# Minibinder design against an NADP-dependent oxidoreductase domain-containing protein

The target is an NADP-dependent oxidoreductase domain-containing protein from Pseudomonadota.

Target sequence: MACRIRIEPAVERSGGNLKTNTLGRTGLQISELVFGGGFVGGILLHASDEVRREAIRRALDGGINWIDTAASYGNGQSEEVVGWLLSELPEPRRPQVSTKVAVDSSGGSYLDQIRHSLTASLARLQMTRVPLLQLHNKLGDDENRLPVDELIRPAGVLDAFDALKSDGVIDHAGFTALGDPAACLAVVETGRVDTAQVYYNAINPSAGIDVPAAWYSENYQGLLHCCQARNVGVLGIRVYAAGILATGEQHGREIPVTSNADYDSERRRAEAVMNALADVSGSDSQKALRFVLDQPAVNAAVIGLAELAHLDEALAVPDMPGLGSRSQQHLRELWASDFGQTA

Starting binder: EDEDEFFFNFFRLANREFYEFLDEKHRADGNGKMSFEEYIELKVEWYQKNNPGARFRFSRDDGDDFFFFFDFDFDFDDDDDFDFFLFFIF

All structures here are computed, and the effect of each substitution is judged from those predictions, not from measurement.

## 1. Binder positions 19, 20, 43 and 84

With Y19→H, E20→K, K43→N and F84→Y, the candidate scores far below the starting sequence, which remains the parent. No reliable complex is predicted. In the parent, binder Y19 lies against target C3, S87 and Q126, K43 forms a salt bridge with target E80, and F84 rests on target H116, T119 and A120. E20 has no consistent partner. Asparagine cannot keep the salt bridge, but no single substitution can be blamed.

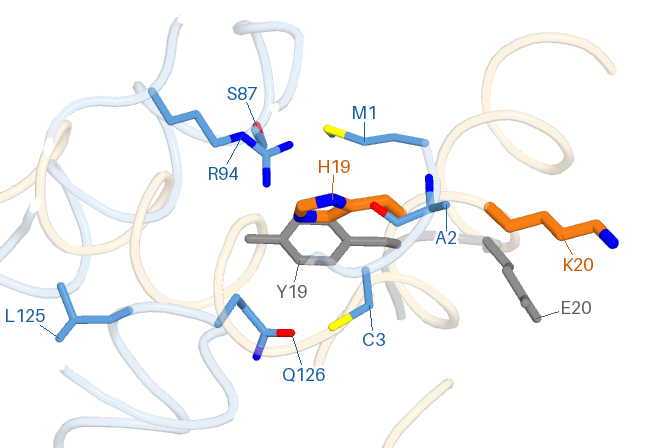
Y19→H and E20→K overlaid on the parent's pose, with old side chains gray, new ones orange, and target residues including C3, S87, R94 and Q126 blue. Each close-up shows one of several predicted models, with close polar atoms joined by dashes; only those that persist from model to model count as bonds in the text.

## 2. Binder position 18

F18→H leaves predicted affinity essentially unchanged and is not kept. Histidine preserves this helix 1 position's packing against target Q126 and adds a hydrogen bond to it. Binder Y19 meanwhile loses its bond to the Q126 backbone, so gains and losses may cancel.

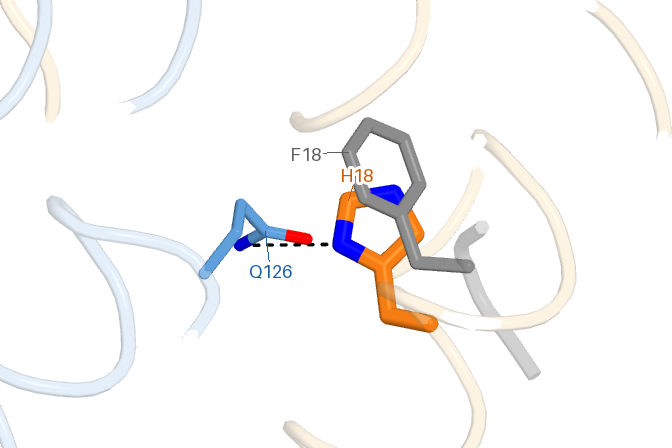
F18→H beside target Q126.

## 3. Binder positions 4 and 26

Predicted affinity is higher with D4→S and H26→R, and this candidate becomes the parent sequence. Both sites lie in helix 1. Binder D4 sits near target D112, another negative charge, whereas neutral serine only grazes target R115. H26 has no regular contact, but the longer arginine hydrogen-bonds to target S87, including its backbone. The relieved repulsion, the new bonds or both could be responsible.

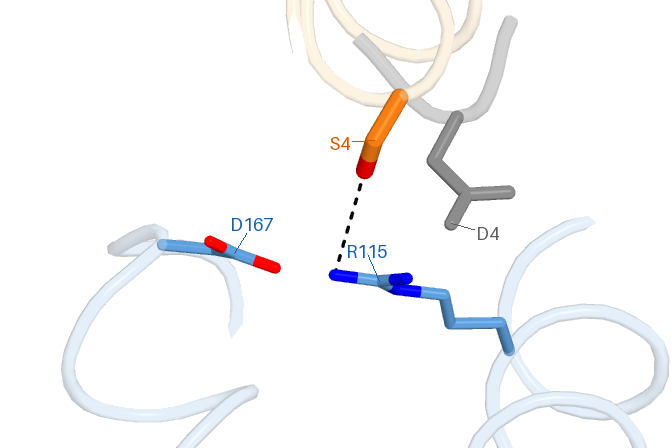
D4→S with target R115 and D167.

## 4. Binder position 43

The K43→H candidate scores below the parent and is dropped. From helix 2, lysine pairs with target E80 and hydrogen-bonds to the backbone of target A123 and R124. Histidine bonds to target E80 and Q126 but loses the salt bridge and both backbone links. It is probably too short and too weakly charged for the site.

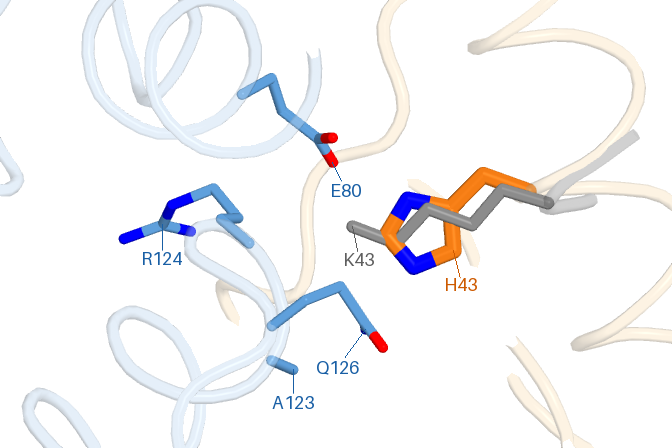
K43→H among target E80, A123, R124 and Q126.

## 5. Binder position 39

Y39→D makes predicted affinity much lower, so the parent stays. Tyrosine in helix 2 packs against target W84. Aspartate still touches W84 and gains a hydrogen bond to target Q126, but binder K43 loses its salt bridge to target E80. Replacing a broad ring with a small acid likely weakens the packing and disturbs that charge pair.

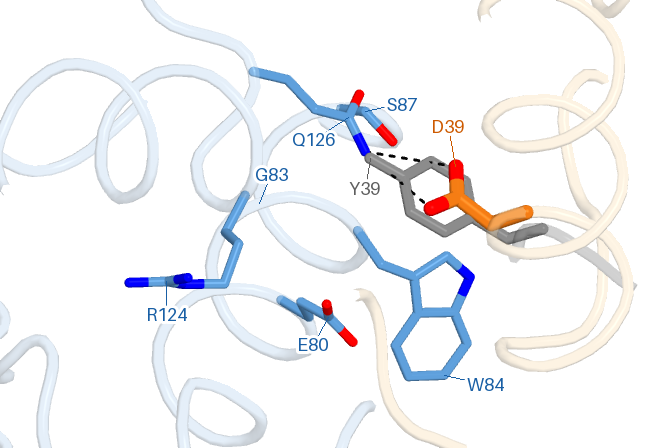
Y39→D with target E80, W84 and Q126.

## 6. Binder positions 19, 65, 85 and 88

Together, Y19→E, D65→Y, F85→T and F88→N score above the parent and are carried forward. Binder position 19 trades its contacts with target S87 and Q126 for a salt bridge to target R94. Y65 only brushes target Q77, and neither T85 nor N88 holds a contact.

The binder also shifts: its S4 now hydrogen-bonds to target D112, its E5 pairs with target R115, and its F8 meets target L122. Better charge pairing may explain the gain, though no substitution is tested alone.

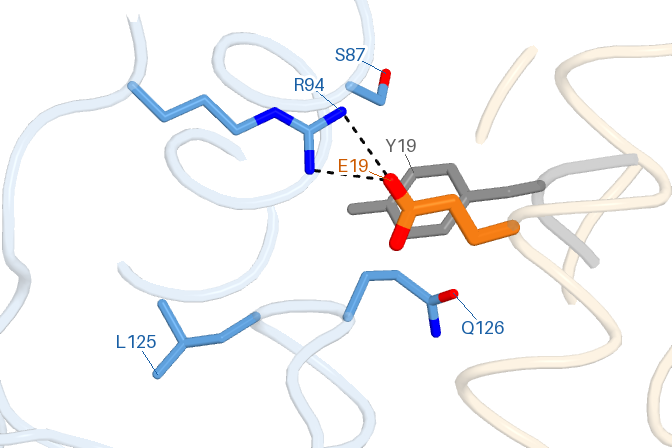
Y19→E with target S87, R94 and Q126.

## 7. Binder positions 87 and 88

The candidate with F87→N and N88→L scores about level with the parent, which is retained. Binder position 87 stays out of the interface. L88 gains packing against target R124, while the binder moves and its F70 leaves target T119. This helix 3 contact brings no evident net benefit.

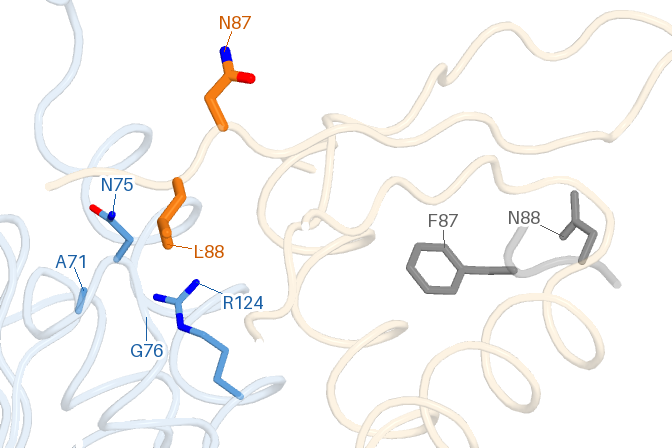
F87→N and N88→L near target N75, G76 and R124, with the parent overlaid on the new pose.

## 8. Binder positions 12 and 23

R12→Q and D23→K make little difference to predicted affinity and are not adopted. Glutamine keeps arginine's packing and backbone hydrogen bond at target T128, but gives up target L122 and V169. Binder position 23, previously unengaged, forms a salt bridge with target E91. Either these effects offset each other or both are minor.

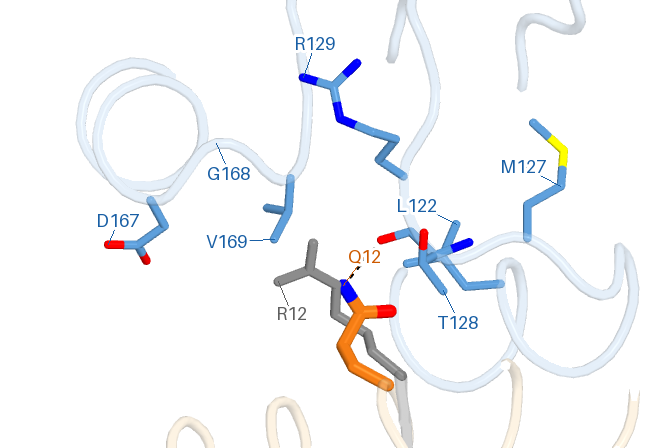
R12→Q with target L122, T128 and V169.

## 9. Binder position 8

F8→L scores above the parent and takes its place. Phenylalanine in helix 1 contacts target L118, T119, L122 and V169. Leucine keeps only T119 and V169, and binder R12 also loses target L122. A smaller hydrophobic side chain may let the helix settle more comfortably, but the contacts alone do not explain the gain.

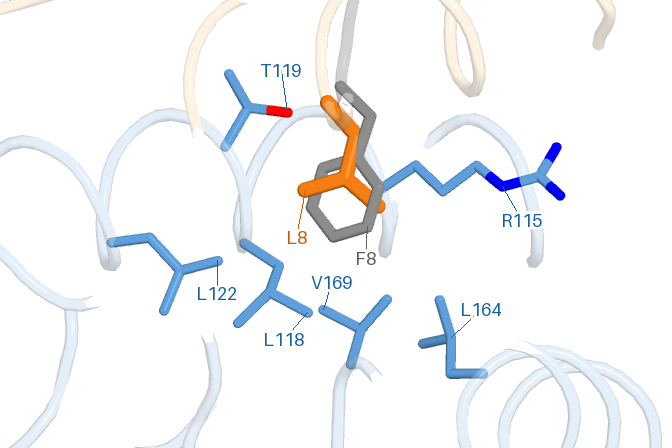
F8→L among target L118, T119, L122 and V169.

## 10. Binder positions 63 and 89

Predicted affinity holds steady with G63→D and I89→V, and the parent is unchanged. Neither loop position engages the target consistently, before or after. The binder shifts, bringing its F67 onto target Q77 and its E19 near the like-charged target E91.

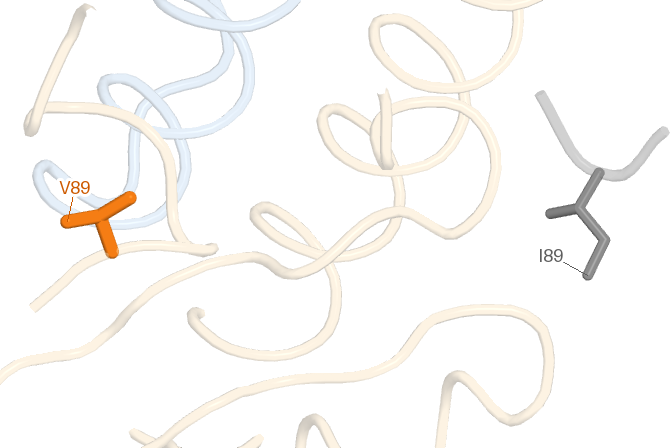
I89→V with the parent overlaid on the new pose and no target residue near enough to show.

## 11. Binder positions 1, 34, 39 and 47

Combining E1→L, M34→W, Y39→S and Y47→S gives much lower predicted affinity, and the set is discarded. Binder position 1 loses its backbone bond to target D112. W34 preserves the bonds to target R53 and W84, which use the binder's backbone. S39 still touches target W84 but offers far less surface, and S47 loses tyrosine's hydrogen bond to target Q126. Removing the ring at 39 is a plausible cause, given candidate 5, though the others may contribute.

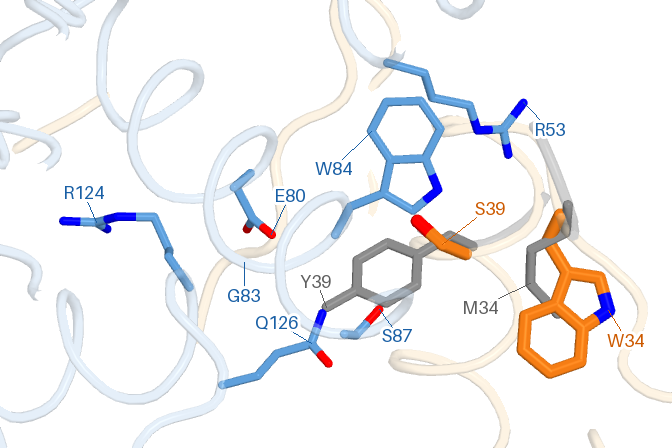
M34→W and Y39→S with target R53, W84 and Q126.

## 12. Binder positions 5, 19, 66 and 68

With E5→D, E19→R, F66→I and F68→L, the candidate roughly matches the parent and is not kept. Binder D5 maintains the salt bridge to target R115. R19 turns the attraction to target R94 into a like-charge encounter, but packs against target S87 and Q126. In strand 2, position 66 still just skims target Q77, and L68 reaches target E80. The R94 salt bridge thus appears dispensable, at least in this combination.

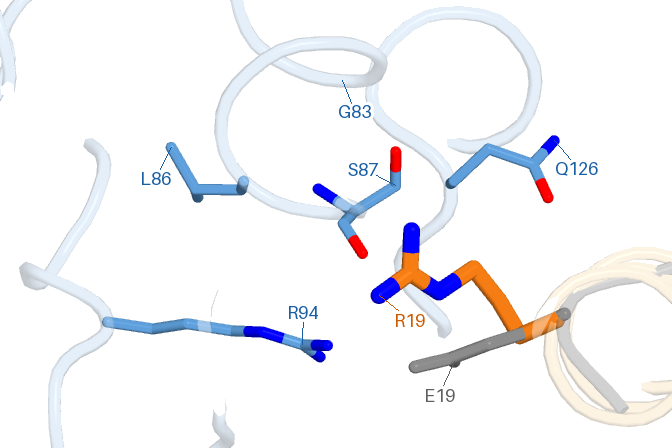
E19→R with target S87, R94 and Q126.

## 13. Binder positions 4, 8, 18 and 66

S4→Q, L8→H, F18→N and F66→Q score well below the parent, which stands. Binder Q4 keeps packing on target D112 but loses serine's hydrogen bond there and its contacts with target R115 and H116. H8 and N18 replace packing with hydrogen bonds to target T119 and Q126, respectively, and Q66 makes no lasting contact. The binder moves, and its E5 separates from target R115. Polar bonds seem a poor exchange for helix 1's close packing, although the individual effects are unresolved.

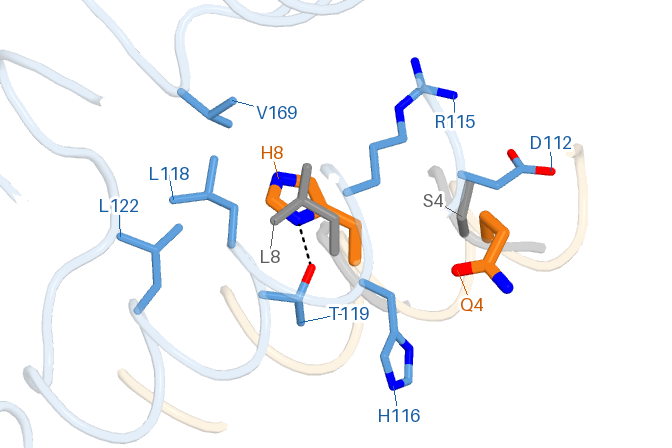
S4→Q and L8→H with target D112, R115, H116, T119 and V169.

## 14. Binder position 18

For F18→Y, predicted affinity is far lower, and the parent keeps phenylalanine. The original ring packs against target Q126, while the tyrosine candidate yields no dependable pose. Histidine is tolerated in an earlier parent, so polarity alone is an unlikely cause. The hydroxyl may make the side chain too long, but there are no modelled contacts to confirm this.

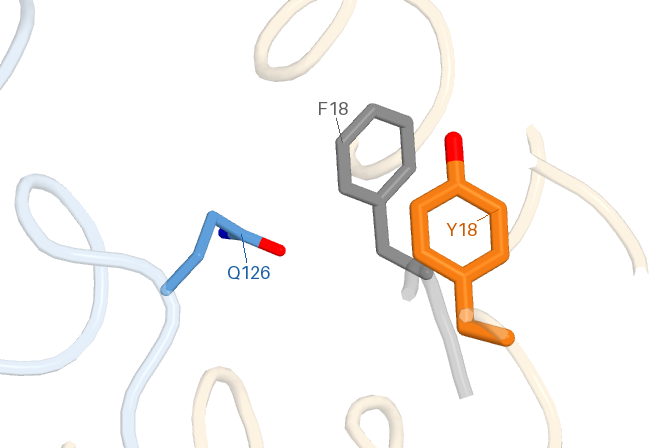
F18→Y beside target Q126, overlaid on the parent's pose.

## 15. Binder positions 1, 5, 12 and 67

The set E1→M, E5→Q, R12→Q and F67→T scores on a par with the parent and is left behind. Binder M1 loses contact with target D112. Q5 hydrogen-bonds to target R115 and D167, while binder D2 takes over the salt bridge to R115. Q12 again holds target T128, suggesting that this contact needs no positive charge. T67 exchanges a glancing touch on target E80 for a bond to the target N75 backbone.

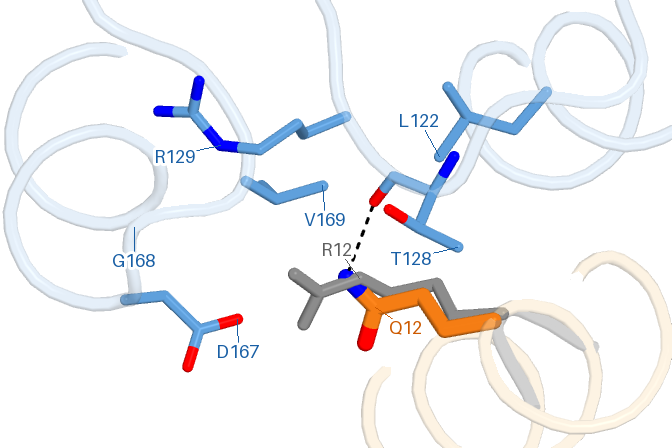
R12→Q with target T128 and V169.

## 16. Binder positions 33 and 43

Predicted affinity is much lower with K33→F and K43→R, and neither is kept. Binder loop position 33 leaves the like-charged target R53 and packs on target E88. R43 retains the salt bridge to target E80 and the bond to target A123, but loses the one to target R124. The pose changes, and binder I40 comes off target E80. Arginine's bulkier tip may fit poorly, though F33 could also be responsible.

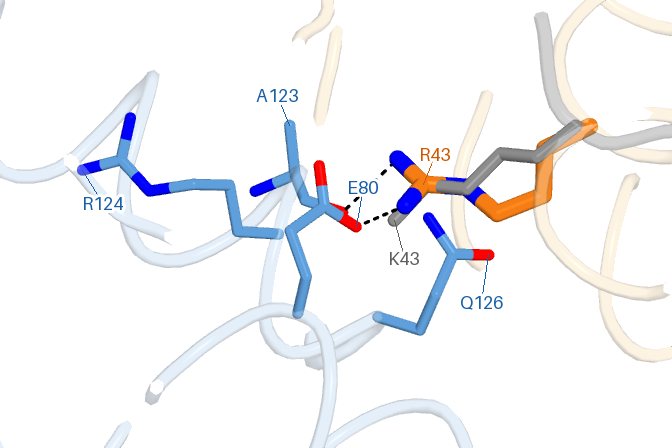
K43→R among target E80, A123, R124 and Q126.

## 17. Binder positions 1, 34, 36 and 89

E1→M, M34→V, F36→D and I89→V leave the candidate scoring far below the parent, and it is set aside. No credible binding arrangement emerges. The substitutions at 1 and 89 are tolerated in candidates 15 and 10, which points toward 34 or 36. In the parent, binder M34 bonds through its backbone to target R53 and W84, and F36 packs against target E80, V81 and W84. Aspartate would remove that ring and put a negative charge beside E80, making it the likelier cause.

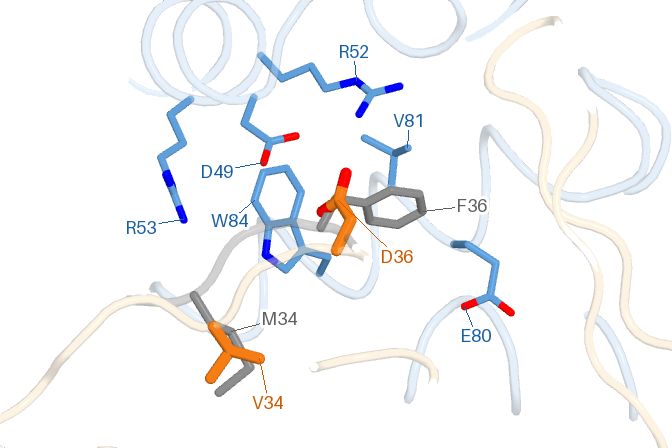
F36→D and M34→V overlaid on the parent's pose, with target D49, R53, E80, V81 and W84.

## What the predictions favor

Candidate 9 is the best overall, carrying D4→S, F8→L, Y19→E, H26→R, D65→Y, F85→T and F88→N. It scores far above the start, and its interface is predicted with confidence.

Final binder: EDESEFFLNFFRLANREFEEFLDEKRRADGNGKMSFEEYIELKVEWYQKNNPGARFRFSRDDGDYFFFFFDFDFDFDDDDDFDFTLFNIF

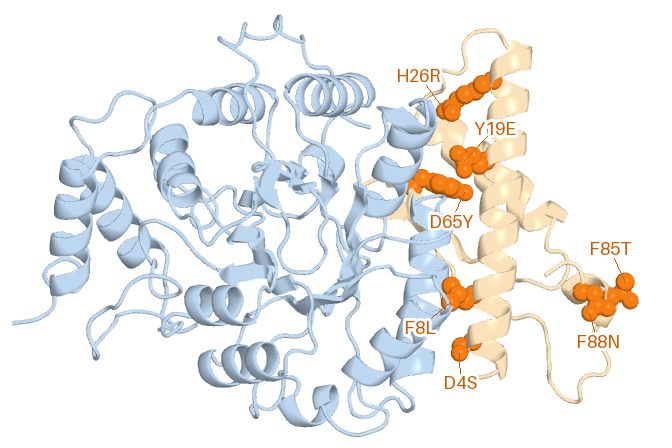
The final complex, with the target pale blue, the binder pale orange and side chains that differ from the start as orange spheres.

Along binder helix 1, the predictions favor leucine over phenylalanine at 8, against target T119 and V169, and phenylalanine or histidine at 18, against target Q126. Serine at 4, near target D112, and arginine at 26, reaching target S87, are favored as a pair. Binder positions 5, 12 and 19 accept several polar side chains.

Around helix 2, the preferred pattern is aromatic rings at binder 36 and 39 against target W84, with the backbone of 34 bonded to target R53 and W84. Lysine is the best residue tried at 43, where it links target E80 with the backbone of target A123 and R124.

The clearest things to avoid are aspartate at binder 39, tyrosine at 18 and histidine at 43. Combined substitutions also argue, less directly, against an acid at 36, serine at 39, other replacements for K43, and trading helix 1's packing for hydrogen bonds.